The target is a thioredoxin from an archaeon of the TACK group, and its sequence may represent one domain of the protein. The binding site combines a helical surface with a short hydrophobic loop, bordered by charged side chains.

Target sequence: MSDDELEKIMQKKYDEMLRHDIRKDEIESNAAGRTLVYLKDEDFDSFISEKRDVAIDFYADWCGPCKIMSPIFEEVAREVSSRVAFAKVNVDENPRISEKFYIMGVPTILYFKNGKLADKTVGLIPKTAFRQKIKEIFGA

The starting design is a helical minibinder of 69 residues: SITFEEMIELLKELKELAEKHGLSELAEDVQETIEKAEERYEKFGEDSLEYMIMEYEYLKKLVEEAAAQ

The predicted pose of the binder on its target:
Amino acid sequence: MSDDELEKIMQKKYDEMLRHDIRKDEIESNAAGRTLVYLKDEDFDSFISEKRDVAIDFYADWCGPCKIMSPIFEEVAREVSSRVAFAKVNVDENPRISEKFYIMGVPTILYFKNGKLADKTVGLIPKTAFRQKIKEIFGA
Amino acid sequence: SITFEEMIELLKELKELAEKHGLSELAEDVQETIEKAEERYEKFGEDSLEYMIMEYEYLKKLVEEAAAQ
């Protein structure tokens, strides 16, 4: 098997993995009211400008409290039907977003209305309080 | 220090208080908190207990404020 043939096989496998991830994301978006995505530095500005109401969970893999908050954030994303877009940002992989918004600790949730920062939650937040903040900020 | 089982008992008492005052939505929130706390405790053990306490204190505040009206 030539190196070119191996590269094609590996590229096909990589493309299949990406296609699978995209489908999984689409299913989560429908269940969570359109969007739950992992943002990168290059995607952030377009995501914020294209969505009316956005909640973003900033996290790190080394952060113990983030492991507890992450499934709670995802639960609320699934419960809110179509009015709020939900996203997550890994602060170690995406330093430009984190620096832009002065993320000093994790977990931190930022709330955007019409492309503008409307509120911030630093640290763990009770699930019921998070749902109530979504309702208060976004009218959902 | 408070145990997981003691926190569950407090949440159940809080649910009963909410039901007594006709606070149906808060009672449902407390019940959901009980169920999710069981799931989190199974996965994270004692590390989840501080979060469970936070949830209880927030729900207790909401129930007491609503019951006082």

On the target, the loop is Leu124, Ile125 and Pro126. It leads into a helix carrying Lys127, Thr128, Ala129 and Arg131, while Lys67, Ile68, Pro71, Ile72, Glu75 and Glu79 lie on the neighbouring helical surface. The binder faces the site with its second and third helices.

Every structure and binding outcome here is predicted from a model of the interface, and none is measured. Each design mutates the current lead, initially the starting binder, and is compared with it.

## Design 1: Arg40→Gln

Arg40, on the binder's second helix, only grazes the target's Ile68 and Ile72. Replacing it with glutamine weakens predicted affinity, and the mutation is dropped. The variant has no reliable placement on the target. Losing a positive charge near the target's Glu75 may be the cause.

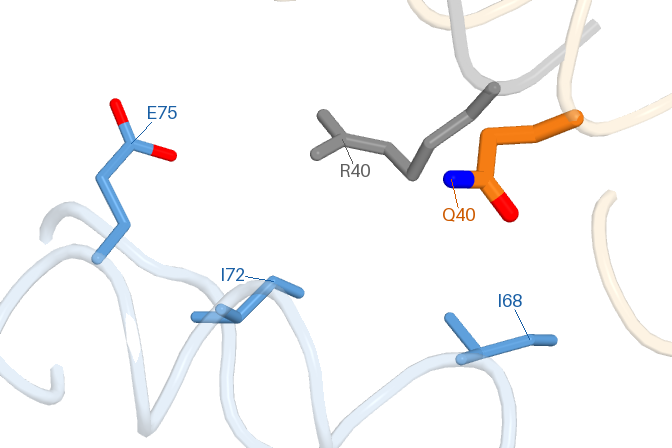
Arg40→Gln beside target Ile68, Ile72 and Glu75, with the old side chain gray, the new one orange and target residues blue. These views use one predicted model apiece and draw its polar contacts as dashes; some don't hold up in repeat predictions, and the text doesn't count them.

## Design 2: Tyr51→Trp

Tyr51, on the third helix, lies against target Ile68, Ile72 and all three loop residues, and hydrogen-bonds to the backbone of Ile125 and Lys127. Should it become tryptophan, recognition is expected to deteriorate, so tyrosine stays. The model cannot dock this variant with confidence. A larger ring without a hydroxyl probably cannot reproduce both the fit and the hydrogen bonds.

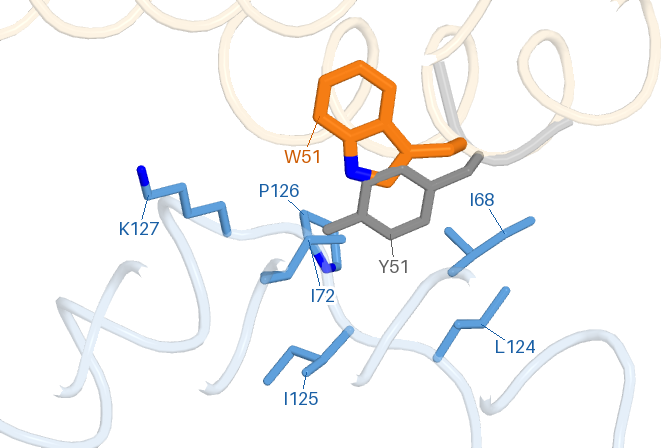
Tyr51→Trp overlaid on the earlier pose, with target Ile68, Ile72 and Leu124 to Lys127.

## Design 3: Glu55→Thr

Glu55, a turn further along the third helix, rests against the target's Pro126. In the threonine variant, predicted recognition is poorer than in the current lead, which stands. No dependable pose emerges. Threonine branches close to the backbone, which suits helices poorly and may be awkward beside the proline.

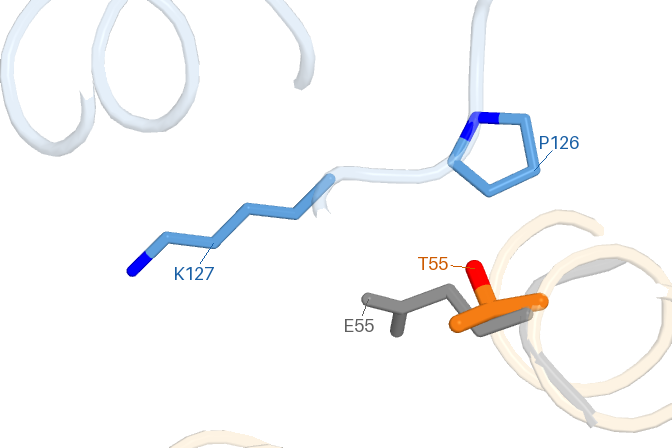
Glu55→Thr overlaid on the earlier pose, with target Pro126 and Lys127.

## Design 4: Glu55→Arg

The same glutamate beside target Pro126 now becomes long and positively charged. This mutation impairs modelled binding and is set aside. Again the placement is uncertain, but repulsion from the target's Lys127 and Arg131 is a plausible explanation.

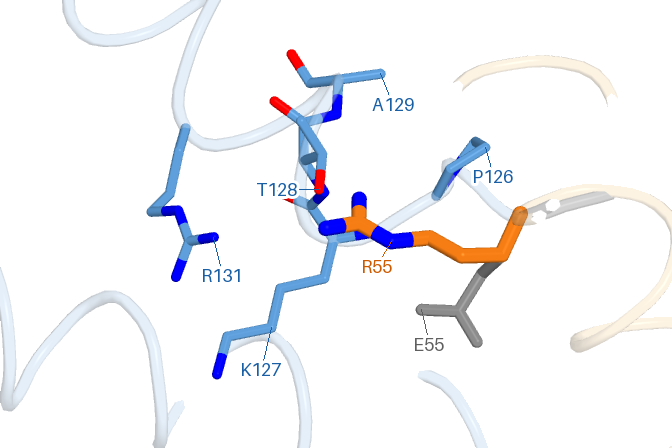
Glu55→Arg overlaid on the earlier pose, with target Pro126 to Ala129 and Arg131.

## Design 5: Asp29→Tyr

Asp29, on the second helix, forms a salt bridge with the target's Arg131. The binder carrying tyrosine here is predicted to underperform the current lead, so aspartate remains. The complex is too uncertain to inspect, though a bulky neutral ring would necessarily give up the charge pairing.

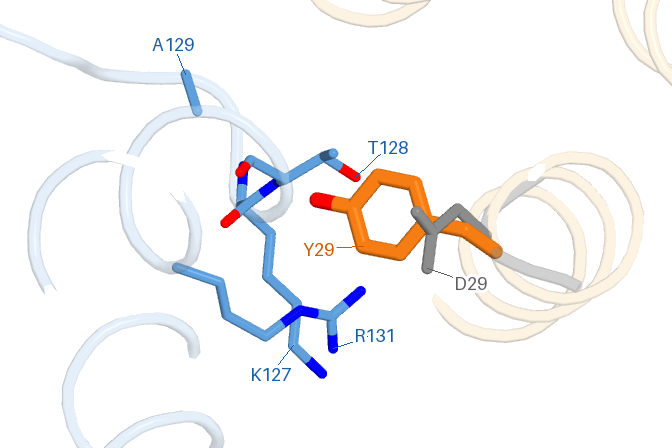
Asp29→Tyr overlaid on the earlier pose, with target Lys127, Thr128, Ala129 and Arg131.

## Design 6: Ile34→Leu

Ile34 sits on the second helix and has no consistent contact with the target. With leucine in its place, computed binding is enhanced, and this becomes the current lead.

Leu34 also stays off the target. Elsewhere, binder Arg40 gains a salt bridge with target Glu75, while binder Tyr51 stops leaning on target Ile125. Leucine favors helices more than isoleucine does and may subtly adjust the binder's own packing.

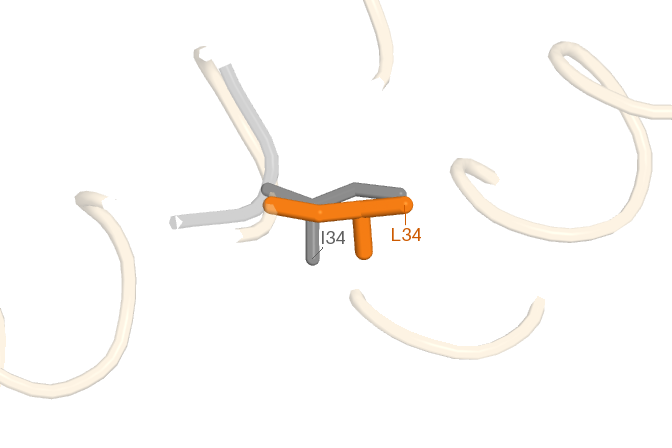
Ile34→Leu, with no target residue close enough to draw.

## Design 7: Lys36→Arg

In the current lead, Lys36 on the second helix makes a salt bridge with target Glu75. Arginine here greatly weakens predicted affinity and is not kept. The model finds no convincing arrangement of the two proteins. Since the charge is preserved, arginine's bulkier tip may be at fault, but no contacts are available to confirm this.

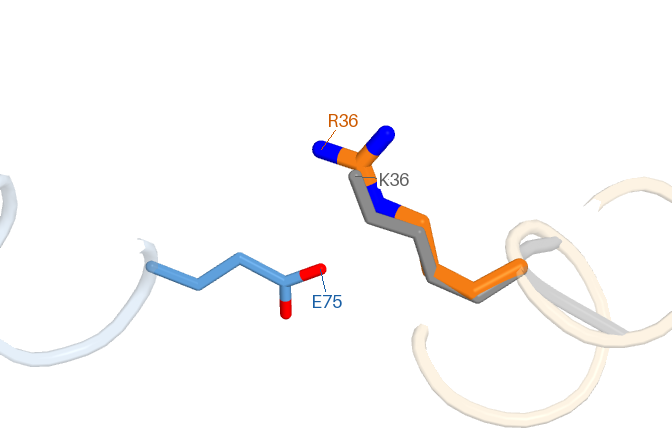
Lys36→Arg overlaid on the earlier pose, with target Glu75.

## Design 8: Glu38→Asp

Glu38 is another second-helix residue with no lasting target contact. Shorten it to aspartate, and recognition is expected to improve, so the mutation is carried forward.

Asp38 does not engage the target either. Binder Asp29 gains a hydrogen bond to target Thr128, and binder Glu32 no longer sits near the like-charged target Glu79, but the bridge from binder Arg40 to target Glu75 disappears. These mixed, indirect shifts give no clear explanation.

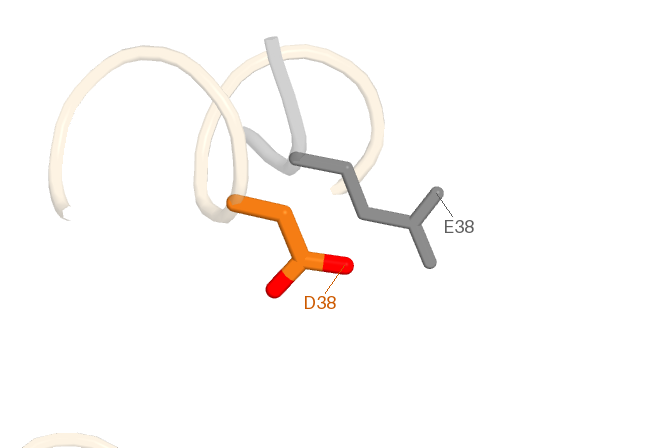
Glu38→Asp, with no target residue near enough to appear.

## Design 9: Glu55→Asn

Glu55, still against target Pro126, is exchanged for a shorter, neutral amide. In this variant, predicted recognition is about equal to that of the current lead, which keeps its glutamate.

Asn55 holds the proline contact and hydrogen-bonds to the backbone of target Lys127. Binder Lys36 and Arg40 gain contacts with target Glu75, while binder Glu32 again approaches target Glu79. Position 55 apparently does not require a negative charge.

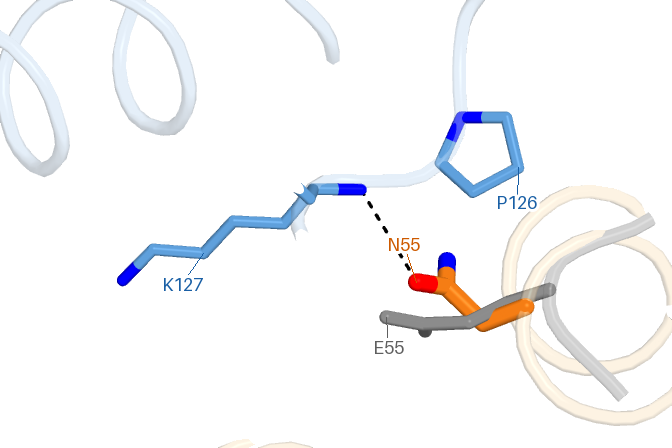
Glu55→Asn beside target Pro126 and Lys127.

## Design 10: Ser48→His

Ser48, on the third helix, just brushes the target's Ile68. Histidine here improves modelled binding and joins Leu34 and Asp38 in the current lead.

His48 touches Ile68 just as lightly, so the gain is probably indirect. Binder Arg40 now lies against target Pro71 and bridges to Glu75, which may outweigh two other shifts: binder Asp29 loses its bond to target Thr128, and binder Glu32 is near target Glu79 again.

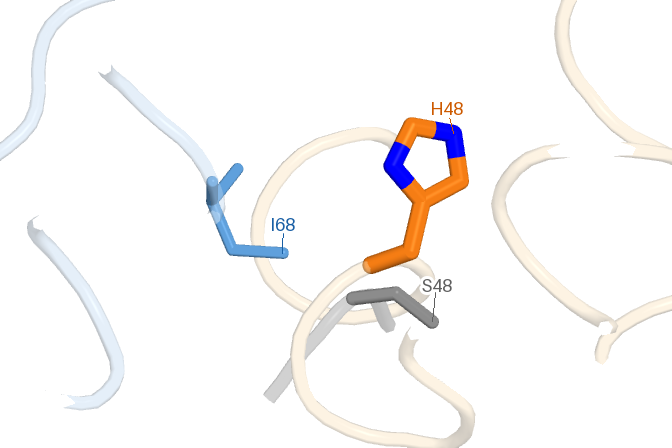
Ser48→His beside target Ile68.

## Design 11: Glu55→Asp + Tyr58→His

In the current lead, Glu55 touches target Pro126 and hydrogen-bonds to Thr128 and the Lys127 backbone. Tyr58, a turn further on, covers target Pro126, Thr128 and Ala129. The binder carrying both mutations is predicted to fall far below the current lead, and neither is kept.

Asp55 retains the proline contact but loses both hydrogen bonds. His58 keeps tyrosine's neighbours and adds a hydrogen bond to target Thr128, which binder Asp29 now touches too. Shorter reach at 55 or a smaller, more polar ring at 58 could be responsible, and this pair cannot separate them.

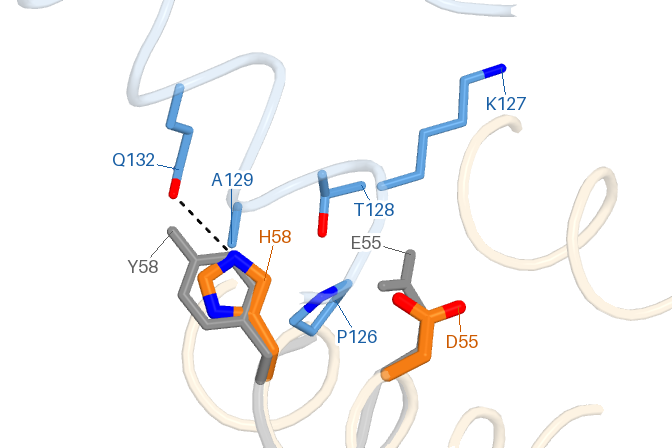
Glu55→Asp + Tyr58→His, with target Pro126 to Ala129 and Gln132.

## Design 12: Lys36→Val + Glu55→Asn

Lys36 pairs with target Glu75, while Glu55 contacts target Pro126 and hydrogen-bonds to Lys127 and Thr128. With both mutations applied, computed binding is enhanced, and both enter the current lead.

Val36 makes no regular target contact, and Asn55 keeps only the proline. Binder Asp29 regains its hydrogen bond to target Thr128, and binder Glu32 escapes a like-charge encounter with target Glu75. Asn55 alone made little difference earlier, which hints at a role for Val36, but that was in a different lead. The lysine's salt bridge, at least, appears dispensable.

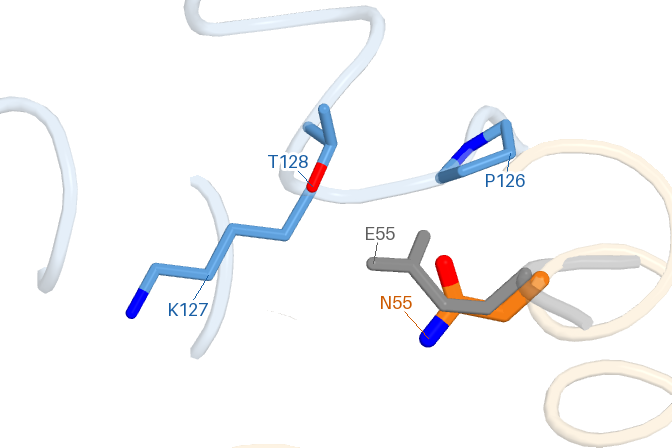
Glu55→Asn, one of the two mutations, with target Pro126, Lys127 and Thr128.

## Design 13: Glu32→Ser

Glu32, on the second helix, forms salt bridges with target Lys127 and Arg131, although it also lies near the negative Glu79. Serine sharply weakens predicted affinity, so glutamate stays. Ser32 makes no sustained contact with the target. The two salt bridges seem to be worth much more than relief from the nearby repulsion.

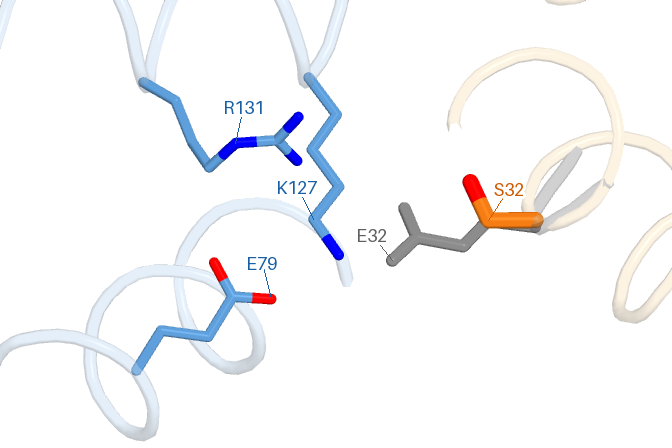
Glu32→Ser, with target Glu79, Lys127 and Arg131.

## Design 14: Arg40→Asp

Arg40 now rests on target Pro71 and pairs with Glu75. Should it become aspartate, recognition is expected to deteriorate severely, and the current lead is retained. No trustworthy pose results. Aspartate would present a negative charge to the target's glutamate, and together with the glutamine result this suggests that the position needs its positive charge.

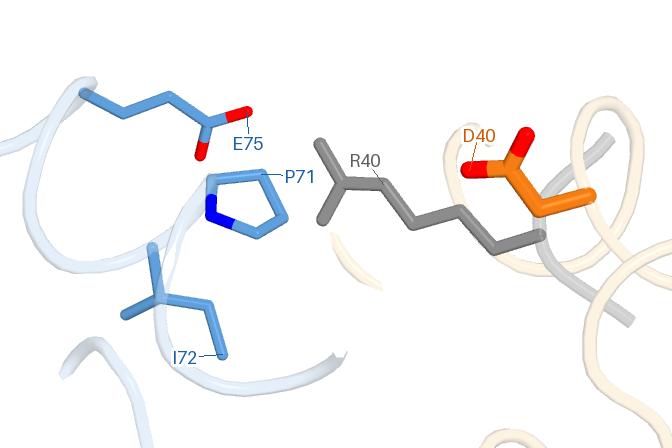
Arg40→Asp overlaid on the earlier pose, with target Pro71, Ile72 and Glu75.

## Design 15: Glu32→His + Asp47→Val

Glu32 bridges to target Lys127 and Arg131, and Asp47, on the third helix, sits against target Ile68. In the double variant, predicted recognition is far poorer than in the current lead, so both mutations are discarded. The binder's placement is unresolved. Losing the salt bridges could suffice, as the serine variant suggests, but the effect of Val47 remains unknown.

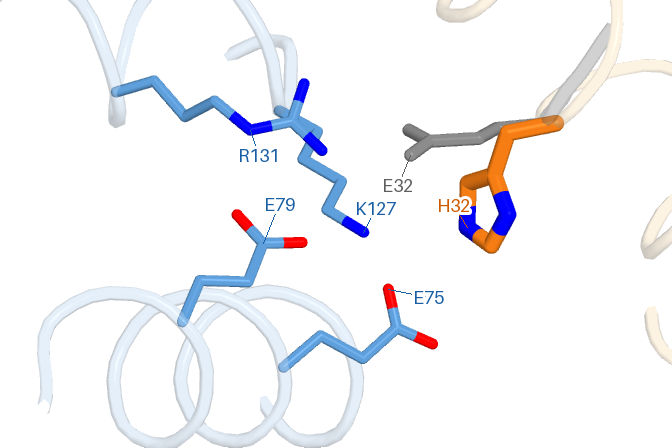
Glu32→His, one of the two mutations, overlaid on the earlier pose with target Glu75, Glu79, Lys127 and Arg131.

## Design 16: Met54→Glu

Met54, on the third helix, lies along the target's Leu124, Ile125 and Pro126. Glutamate here badly impairs modelled binding and is not adopted. Glu54 only skims Leu124 and Pro126 and no longer meets Ile125. A carboxylate is costly to strip of water, and these hydrophobic side chains probably offer little in return.

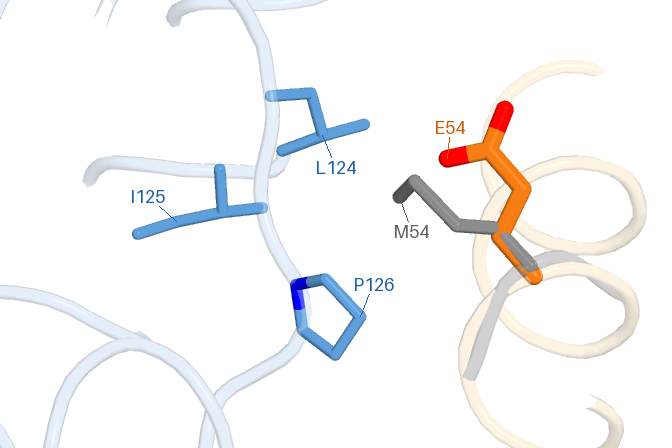
Met54→Glu beside target Leu124, Ile125 and Pro126.

## Design 17: Leu59→Tyr

Leu59, on the third helix, nestles against target Thr128. The binder carrying tyrosine here underperforms the current lead in predicted binding, so leucine remains. Tyr59 makes only a glancing contact with the threonine, although binder Tyr51 recovers its packing and backbone hydrogen bond with target Ile125. The long, flat ring seems to fit this spot less well than compact leucine.

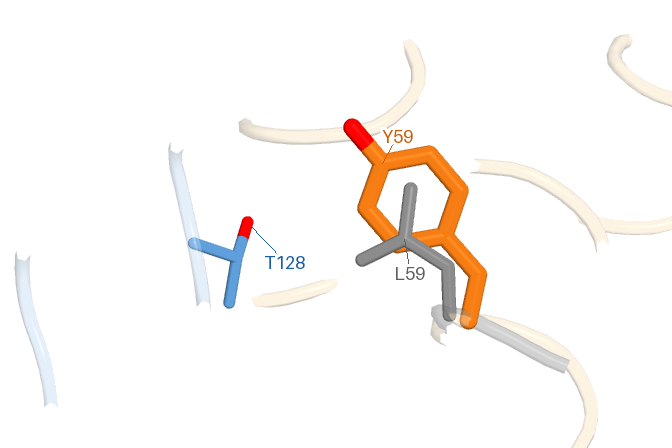
Leu59→Tyr beside target Thr128, with the old binder overlaid on the new pose.

## Design 18: Tyr58→Trp

Tyr58 spans target Pro126, Thr128 and Ala129. With tryptophan substituted, computed binding is greatly reduced, and tyrosine is kept. Trp58 still meets Pro126 and Ala129 but loses Thr128. The larger ring probably cannot settle across all three, though one lost contact may not explain so large a drop.

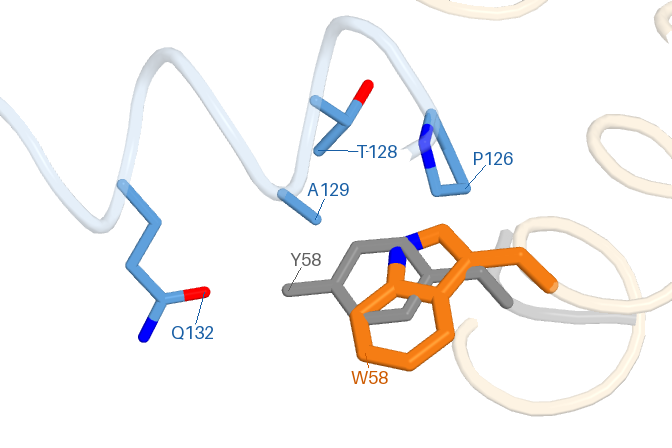
Tyr58→Trp, with target Pro126, Thr128, Ala129 and Gln132.

## Design 19: Tyr51→Phe

Tyr51 sits among target Ile68, Ile72, Leu124 and Pro126 and hydrogen-bonds to the Lys127 backbone. Phenylalanine, which lacks only the hydroxyl, greatly weakens predicted affinity, so the current lead stands. The model cannot position this variant reliably. Both replacements tried here remove the hydroxyl, suggesting that its hydrogen bond anchors the ring in its hydrophobic surroundings.

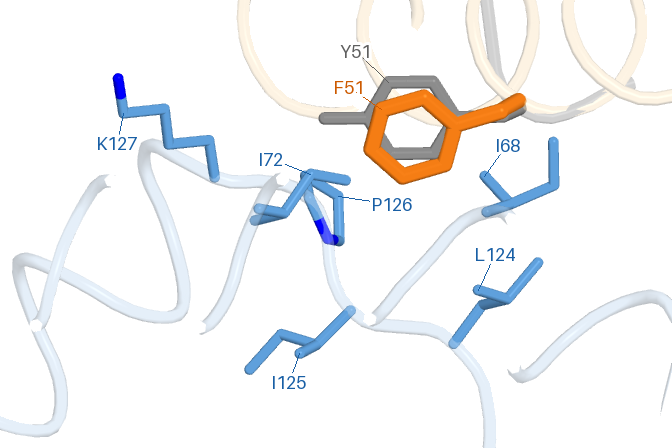
Tyr51→Phe, with target Ile68, Ile72 and Leu124 to Lys127.

## The resulting binder

The best overall is design 12, carrying Ile34→Leu + Lys36→Val + Glu38→Asp + Ser48→His + Glu55→Asn. Its interface is modelled with confidence, and its predicted binding is far better than that of the starting design.

Final sequence: SITFEEMIELLKELKELAEKHGLSELAEDVQETLEVADERYEKFGEDHLEYMIMNYEYLKKLVEEAAAQ

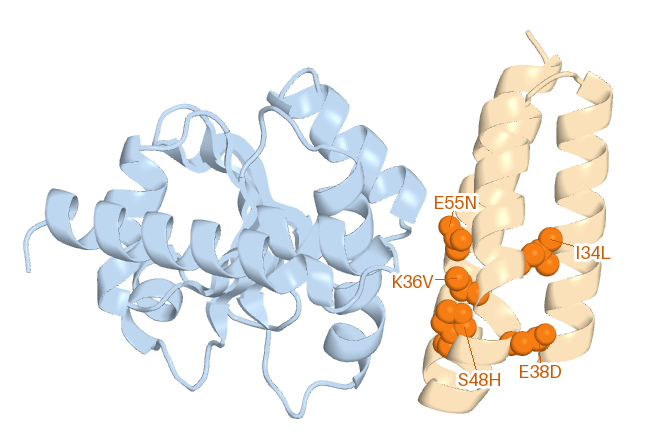
The final complex, with the target pale blue, the binder pale orange and side chains that differ from the start as orange spheres.

## What this target wants

The predictions favor a hydrophobic centre on the binder's third helix. Tyr51 supplies a ring for the target's Ile68, Ile72 and loop, plus a hydrogen bond to its backbone. Met54 covers the loop, Tyr58 spans target Pro126, Thr128 and Ala129, and Leu59 fits against Thr128. Binder position 55 accepts glutamate or asparagine beside target Pro126. Binder Phe44 and Asp47 also contact target Ile68, but neither is tested alone.

Around this centre, the predictions favor complementary charges on the second helix: acidic residues at 29 and 32 for the target's Arg131 and Lys127, and arginine at 40 for its Glu75. The retained mutations at binder positions 34, 36, 38 and 48 hardly touch the target, so positions outside the main contacts are worth exploring.

The models argue against removing those complementary charges, losing the hydroxyl at 51, enlarging the side chains at 51, 58 or 59, putting a carboxylate at 54, and using threonine at 55 or arginine at 36 or 55.